Q: What surface of the target does this binder cover? The target is a plant 2-C-methyl-D-erythritol 2,4-cyclodiphosphate synthase: MASSSVFLASPILPSKPAQRRPLSLPSATSLPSSISAFPRSLRRPPPNSRPLTAVAAVSVEQQDSVKPAAQPSSPPPALPFRIGHGFDLHRLEPGLPLIIGGIDIPHDRGCEAHSDGDVLLHCVVDAILGALGLPDIGQIFPDSDPKWRGAASSVFVREAVKLMHEAGYELGNLDATLILQKPKLSPHKEAIRTNLCDLLGANPSVINLKAKTHEKVDSLGENRSIAAHTVVLLMRK

The starting design is a 77-residue minibinder: DDAELADDPEYQRSVSGARGYLRRRLPGGADLETLAEQYRRMAEDLNREDPSPHMRRVAGGFFRFVLRYLRRWAAAQ

Predicted structure:
Amino acid sequence: MASSSVFLASPILPSKPAQRRPLSLPSATSLPSSISAFPRSLRRPPPNSRPLTAVAAVSVEQQDSVKPAAQPSSPPPALPFRIGHGFDLHRLEPGLPLIIGGIDIPHDRGCEAHSDGDVLLHCVVDAILGALGLPDIGQIFPDSDPKWRGAASSVFVREAVKLMHEAGYELGNLDATLILQKPKLSPHKEAIRTNLCDLLGANPSVINLKAKTHEKVDSLGENRSIAAHTVVLLMRK
Amino acid sequence: DDAELADDPEYQRSVSGARGYLRRRLPGGADLETLAEQYRRMAEDLNREDPSPHMRRVAGGFFRFVLRYLRRWAAAQ
Repeated sequence: MASSSVFLASPILPSKPAQRRPLSLPSATSLPSSISAFPRSLRRPPPNSRPLTAVAAVSVEQQDSVKPAAQPSSPPPALPFRIGHGFDLHRLEPGLPLIIGGIDIPHDRGCEAHSDGDVLLHCVVDAILGALGLPDIGQIFPDSDPKWRGAASSVFVREAVKLMHEAGYELGNLDATLILQKPKLSPHKEAIRTNLCDLLGANPSVINLKAKTHEKVDSLGENRSIAAHTVVLLMRK
Repeated sequence: DDAELADDPEYQRSVSGARGYLRRRLPGGADLETLAEQYRRMAEDLNREDPSPHMRRVAGGFFRFVLRYLRRWAAAQ
């Protein structure tokens, strides 16, 4: 039951076993039995952009090395704790899968963005980058680079974690709030938390995830957008 | 018959969204079988929300569009 791979049986298959091609997607028999109309289309916001370059890396400052400085510290001062915050809001549009925290959530709409549209992972990345004093996700992973365009958002999380460790920090705790009218996330929250823990290398006790509606107010309450907030505490190693 | 769907606004919005997403995600390395399963589940959810015969046709046509897109992409690789 679990790993039911969908396999395309038709000519799409490259016919060599070397590729991913589960073969269980007969076109006609896969039709859903129950469907409703897709609601409205939504415009996606761009990734959050930050004006500054990677200043923590000495754009104007001449401190130095990654090692603790005998001086240097110019990238981030050696605080024992650092706080970061991320916020992201995306329009929900028909015809896009909804991926939250790396988990595919069945729904009739998903987020428009340059990657897979994962609003939660984008926020997590921005919170970590912000705690490190680095530019935001859109500046570090520009969509103009084909390496990042269309990529799964887990790639960005892994890079942010690498930058965190290189700066001498590890995750303390993380608290995230998702705001969406639909779908219900309670059946998926544990899978989302587990995936976040795996991506962040974190104990489950330090990752908290909340989901709220927006009381049917504005685009969030009208199922036309979804938002996420994330706060992270980093601890010096 | 998918020709009847050409005038359906929900079908057209769904196809437009899928085309944009697939055009972005396939060159970005997304897995064909994973995409197909995601879209199958999306079409099923649409029919669960509205089981009318019309919406069943919309969801079926939408999913067939996605399958055709994926097959053309694979053949062009």

A: It covers a patch made mostly of loops, where proline, glycine and leucine lie among acidic side chains. Helices 1 and 2 of the binder meet target residues P94 to P97 and reach out to D104, D108 and D116. Every structure and outcome here is a computer prediction rather than a measurement.

Q: What does Y21L+L32K+R48P do to the starting design?

A: It is predicted to bind far worse. In the parent sequence, meaning the best design so far, Y21 on helix 1 rests against the target's L96, P97 and D116, while L32 and R48 on helix 2 make no lasting contact. The variant cannot be placed reliably. Losing the aromatic ring may hurt, and proline may disrupt helix 2, but this design cannot separate the causes.

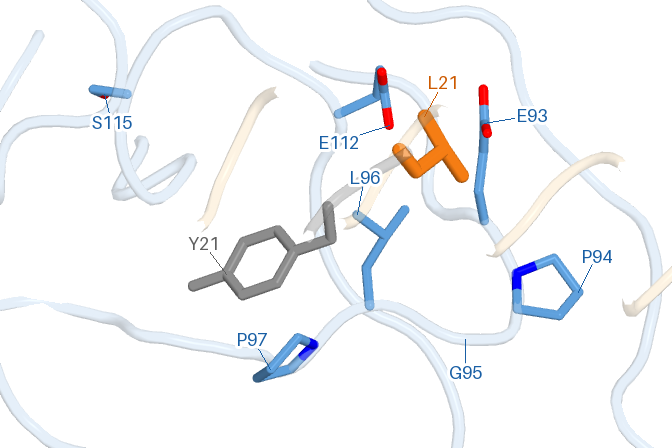
Y21L near target G95, L96 and P97, overlaid on the parent pose, with the old side chain gray, the new one orange and target residues blue. Dashes in these pictures mark polar contacts in a single prediction; only those that persist from model to model count as bonds in the text.

Q: And Y21R alone?

A: That comes out far behind in the prediction, with no dependable binding pose. A flexible, charged arginine is probably a poor substitute for a flat ring lying against the target's nonpolar L96 and P97.

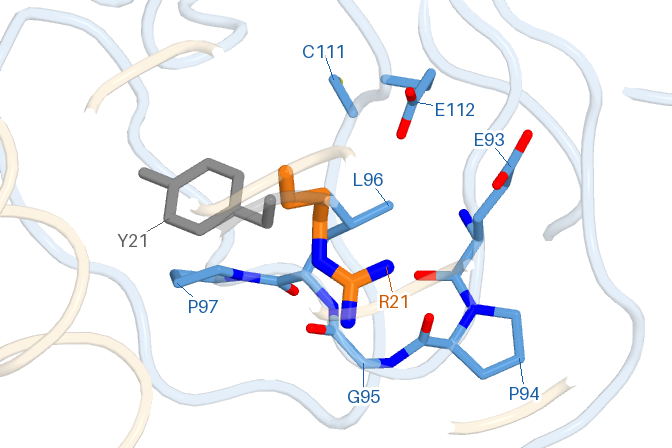
Y21R overlaid on the parent pose, near target L96, P97 and E112.

Q: How does G28L fare?

A: It is computed to be strongly unfavorable. G28, on helix 1, only grazes target R149, G150 and A151. Leucine gains no real packing there, the binder shifts, and its R25 comes away from target D116. The site seems to have little use for bulk, or the backbone may need glycine's flexibility.

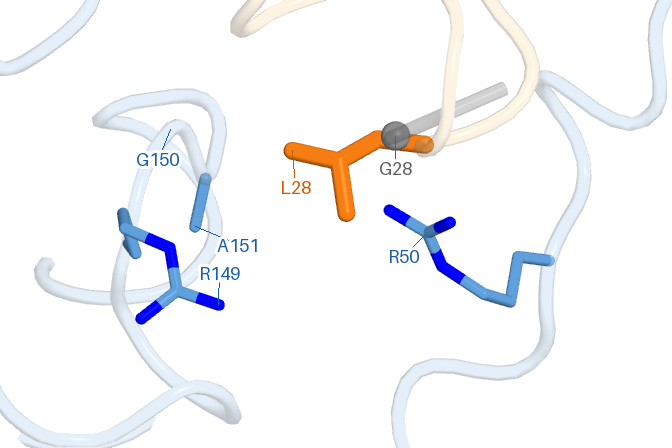
G28L beside target R149, G150 and A151.

Q: What about S14L?

A: This design is predicted to bind better and becomes the parent sequence. Serine on helix 1 just brushes target P94 and G95, whereas leucine settles against P94 as the pose adjusts. A larger nonpolar side chain plausibly covers the proline ring more fully.

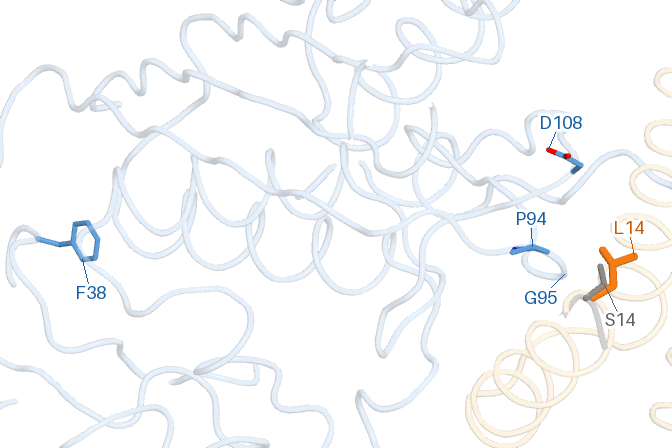
S14L beside target P94 and G95.

Q: With L14 in place, what comes of A18N+R25H+E33L?

A: The prediction puts it far behind, and no trustworthy pose emerges. In the parent sequence, A18 shares a backbone hydrogen bond with target G95, and R25 lies against target D116 while bonding to the backbone of G150. E33 has no regular partner. Asparagine might crowd the close backbone approach and histidine might lack arginine's reach, but neither is isolated here.

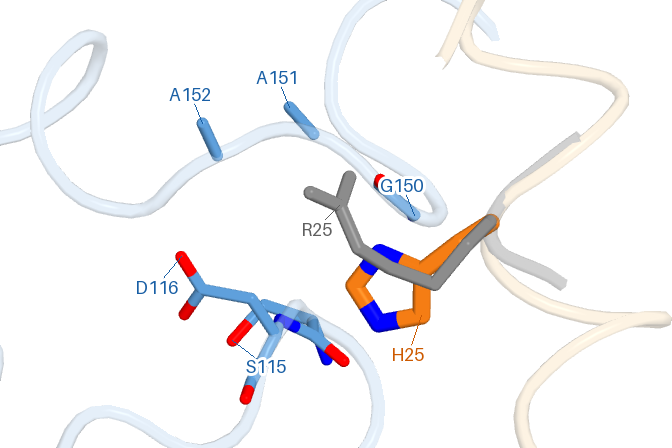
R25H overlaid on the parent pose, near target D116 and G150.

Q: And R25Q+A36L+Q38H?

A: It is predicted to bind much worse, and it sits differently on the target. Binder position 25 loses its hold on D116 and G150, and position 36 on helix 2 loses a contact with target V6. H38 keeps the glutamine's packing against target P97 and D104 and adds a hydrogen bond to D104. That local gain apparently cannot offset the other changes.

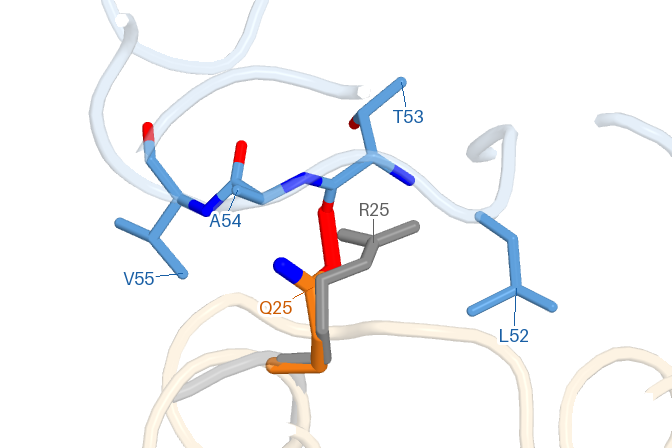
R25Q in the variant's pose, with target L52, T53, A54 and V55.

Q: What happens with L14Y+G17L+Q38M?

A: The combination is computed to be highly unfavorable, leaving no reliable pose to inspect. Beforehand, L14 meets target P94, Q38 meets P97 and D104, and G17 on helix 1 skims P94, G95 and L96. A leucine at 17 could push the helix off that loop, although either of the other mutations could also be responsible.

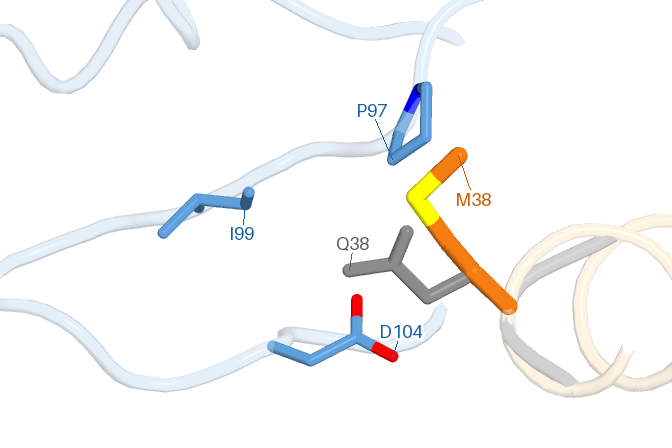
Q38M overlaid on the parent pose, near target P97, I99 and D104.

Q: What does R25L do by itself?

A: It comes out behind in the prediction. Leucine still touches target D116 in a shifted pose, but its side chain cannot donate a hydrogen bond to the backbone of G150. This suggests that arginine's polar tip matters, and its positive charge may also suit the nearby aspartate.

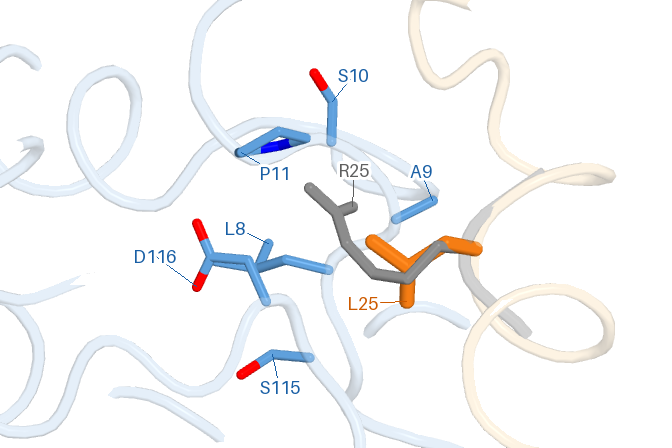
R25L with target S115, D116 and the stretch from L8 to P11.

Q: How about E33H?

A: Predicted binding is about the same, so the parent sequence stays. The pose moves, but neither side chain at this helix 2 position keeps in touch with the target, which fits the neutral result.

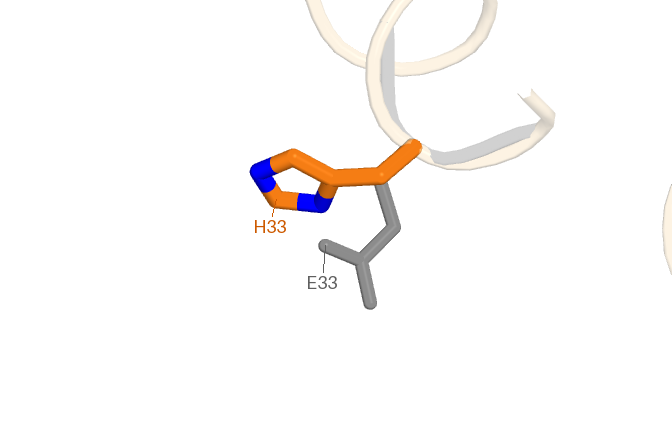
E33H, with no target residue near enough to be drawn.

Q: And G20R?

A: This one comes out ahead in the prediction, and R20 joins L14 in the parent sequence. Glycine here on helix 1 has no steady partner, while arginine forms a salt bridge with target E112. As the binder shifts, its R24 also pairs with E112, and its F62 leaves target G95. Engaging that glutamate appears to be worth more than the lost packing.

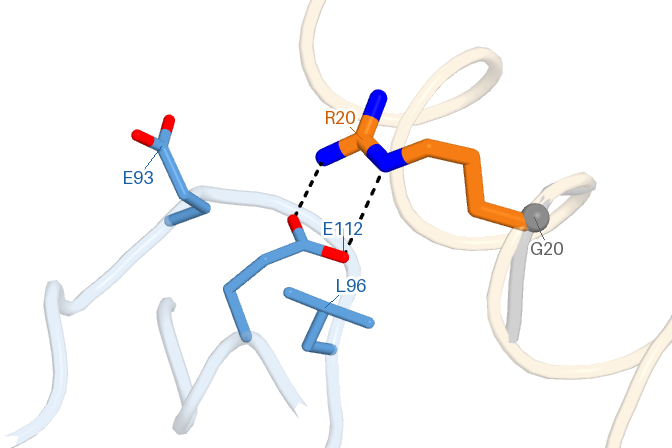
G20R with target E93, L96 and E112.

Q: What is the effect of R13F?

A: Binding is predicted to be far worse. R13 on helix 1 lies against target P94, and with phenylalanine the binder finds no convincing placement. The contact alone does not explain this, since an aromatic ring can also pack against proline. Losing positive charge near an acidic surface is one possibility.

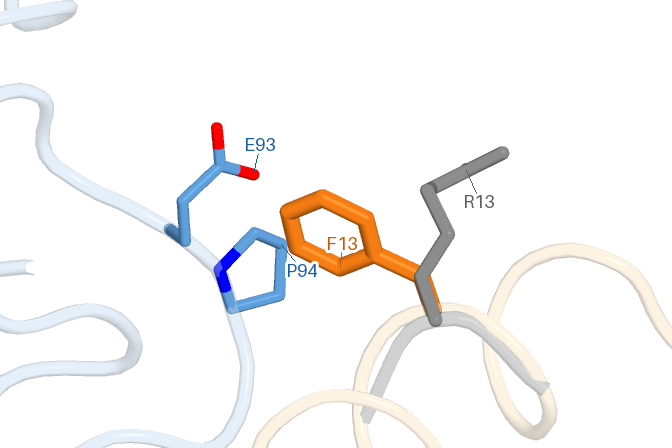
R13F overlaid on the parent pose, beside target E93 and P94.

Q: Where does R20G+R40K+P51A land?

A: Behind the parent sequence in the prediction. Restoring glycine removes the R20 salt bridge to target E112, and the one from R24 goes too. On helix 2, R40 only grazes target L23, whereas K40 contacts L8 and bonds to the backbone of S10. Binder loop position 51 has no steady contact either way. Given the G20R result, the lost bridges are the likeliest cause.

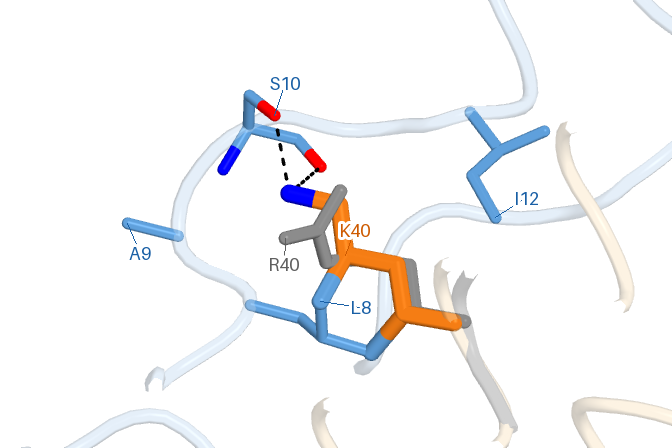
R40K near target L8, A9, S10 and I12.

Q: What about L32K on its own?

A: It comes out about level in the prediction and is not kept. In the current parent sequence, L32 touches target L42, and lysine gives that up as the pose shifts. The contact seems dispensable, which hints that L32K is not the main problem in Y21L+L32K+R48P.

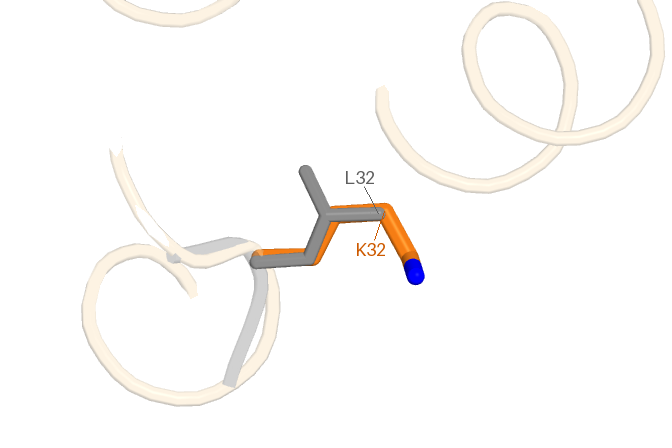
L32K, with no target residue within drawing range.

Q: How does R40W+D45Y+N47V do?

A: It is computed to be favorable, and all three helix 2 mutations enter the parent sequence. W40 lies against target L13 and K16, replacing arginine's glancing contact with L23. D45 touches target P106 and H107 but sits near the like charge of D108. Y45 packs against all three and hydrogen bonds to H107. Position 47 has no steady contact before or after. Broader packing and relief of charge repulsion are both plausible, but no single mutation can take the credit.

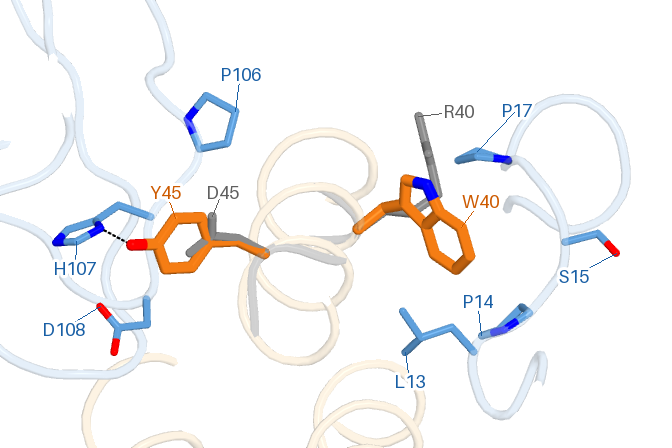
R40W+D45Y with target L13, P14, P106, H107 and D108.

Q: And Y21L alone, on this background?

A: It is predicted to bind worse, so tyrosine stays. Leucine retains target L96 and P97 but no longer reaches D116. In the shifted pose, binder R24 gains a hydrogen bond to the backbone of target H114 but loses its E112 salt bridge and its contact with G150. Tyrosine therefore seems to help position its neighbors as well as provide packing.

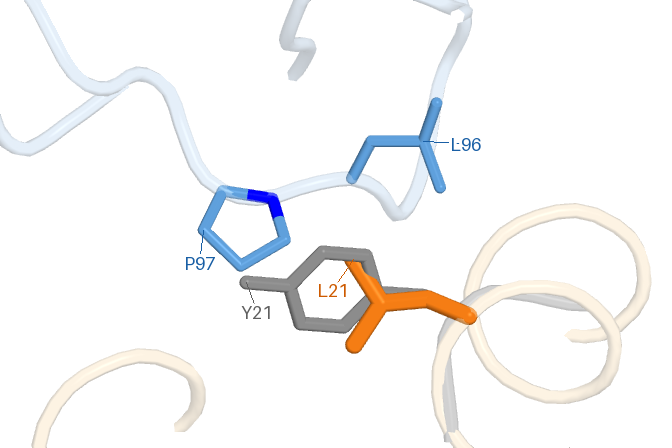
Y21L beside target L96 and P97.

Q: Which design is best overall?

A: The one carrying S14L+G20R+R40W+D45Y+N47V. It is predicted to bind far better than the start, with a confidently modelled interface: DDAELADDPEYQRLVSGARRYLRRRLPGGADLETLAEQYWRMAEYLVREDPSPHMRRVAGGFFRFVLRYLRRWAAAQ

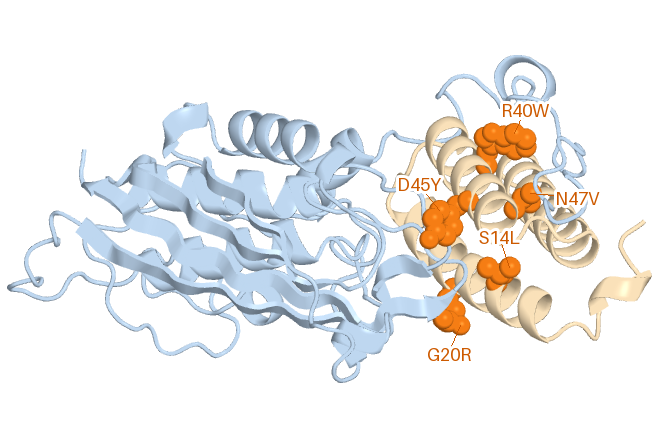
The whole complex, with the target pale blue, the binder pale orange and the side chains of S14L+G20R+R40W+D45Y+N47V as orange spheres.

Q: So what does this target want from a binder?

A: The predictions favor close packing over target P94 to P97, with leucine at binder position 14 and tyrosine at 21. Binder A18 and Y39 hydrogen bond to the backbone of G95, and M42 covers the same loop, though none of these three is varied alone.

Around that center, they favor arginines: binder R13 against P94, R20 and R24 paired with E112, and R25 reaching D116 and G150. Binder R41 also pairs with D104 in the model. On helix 2, the aromatic W40 and Y45 are favored as a set with V47, while positions 32 and 33 tolerate lysine and histidine respectively.

They disfavor leucine at binder position 28, phenylalanine at 13, leucine or arginine at 21, and giving up the arginine at 20 or 25. An acidic side chain facing target D108 is probably also best avoided.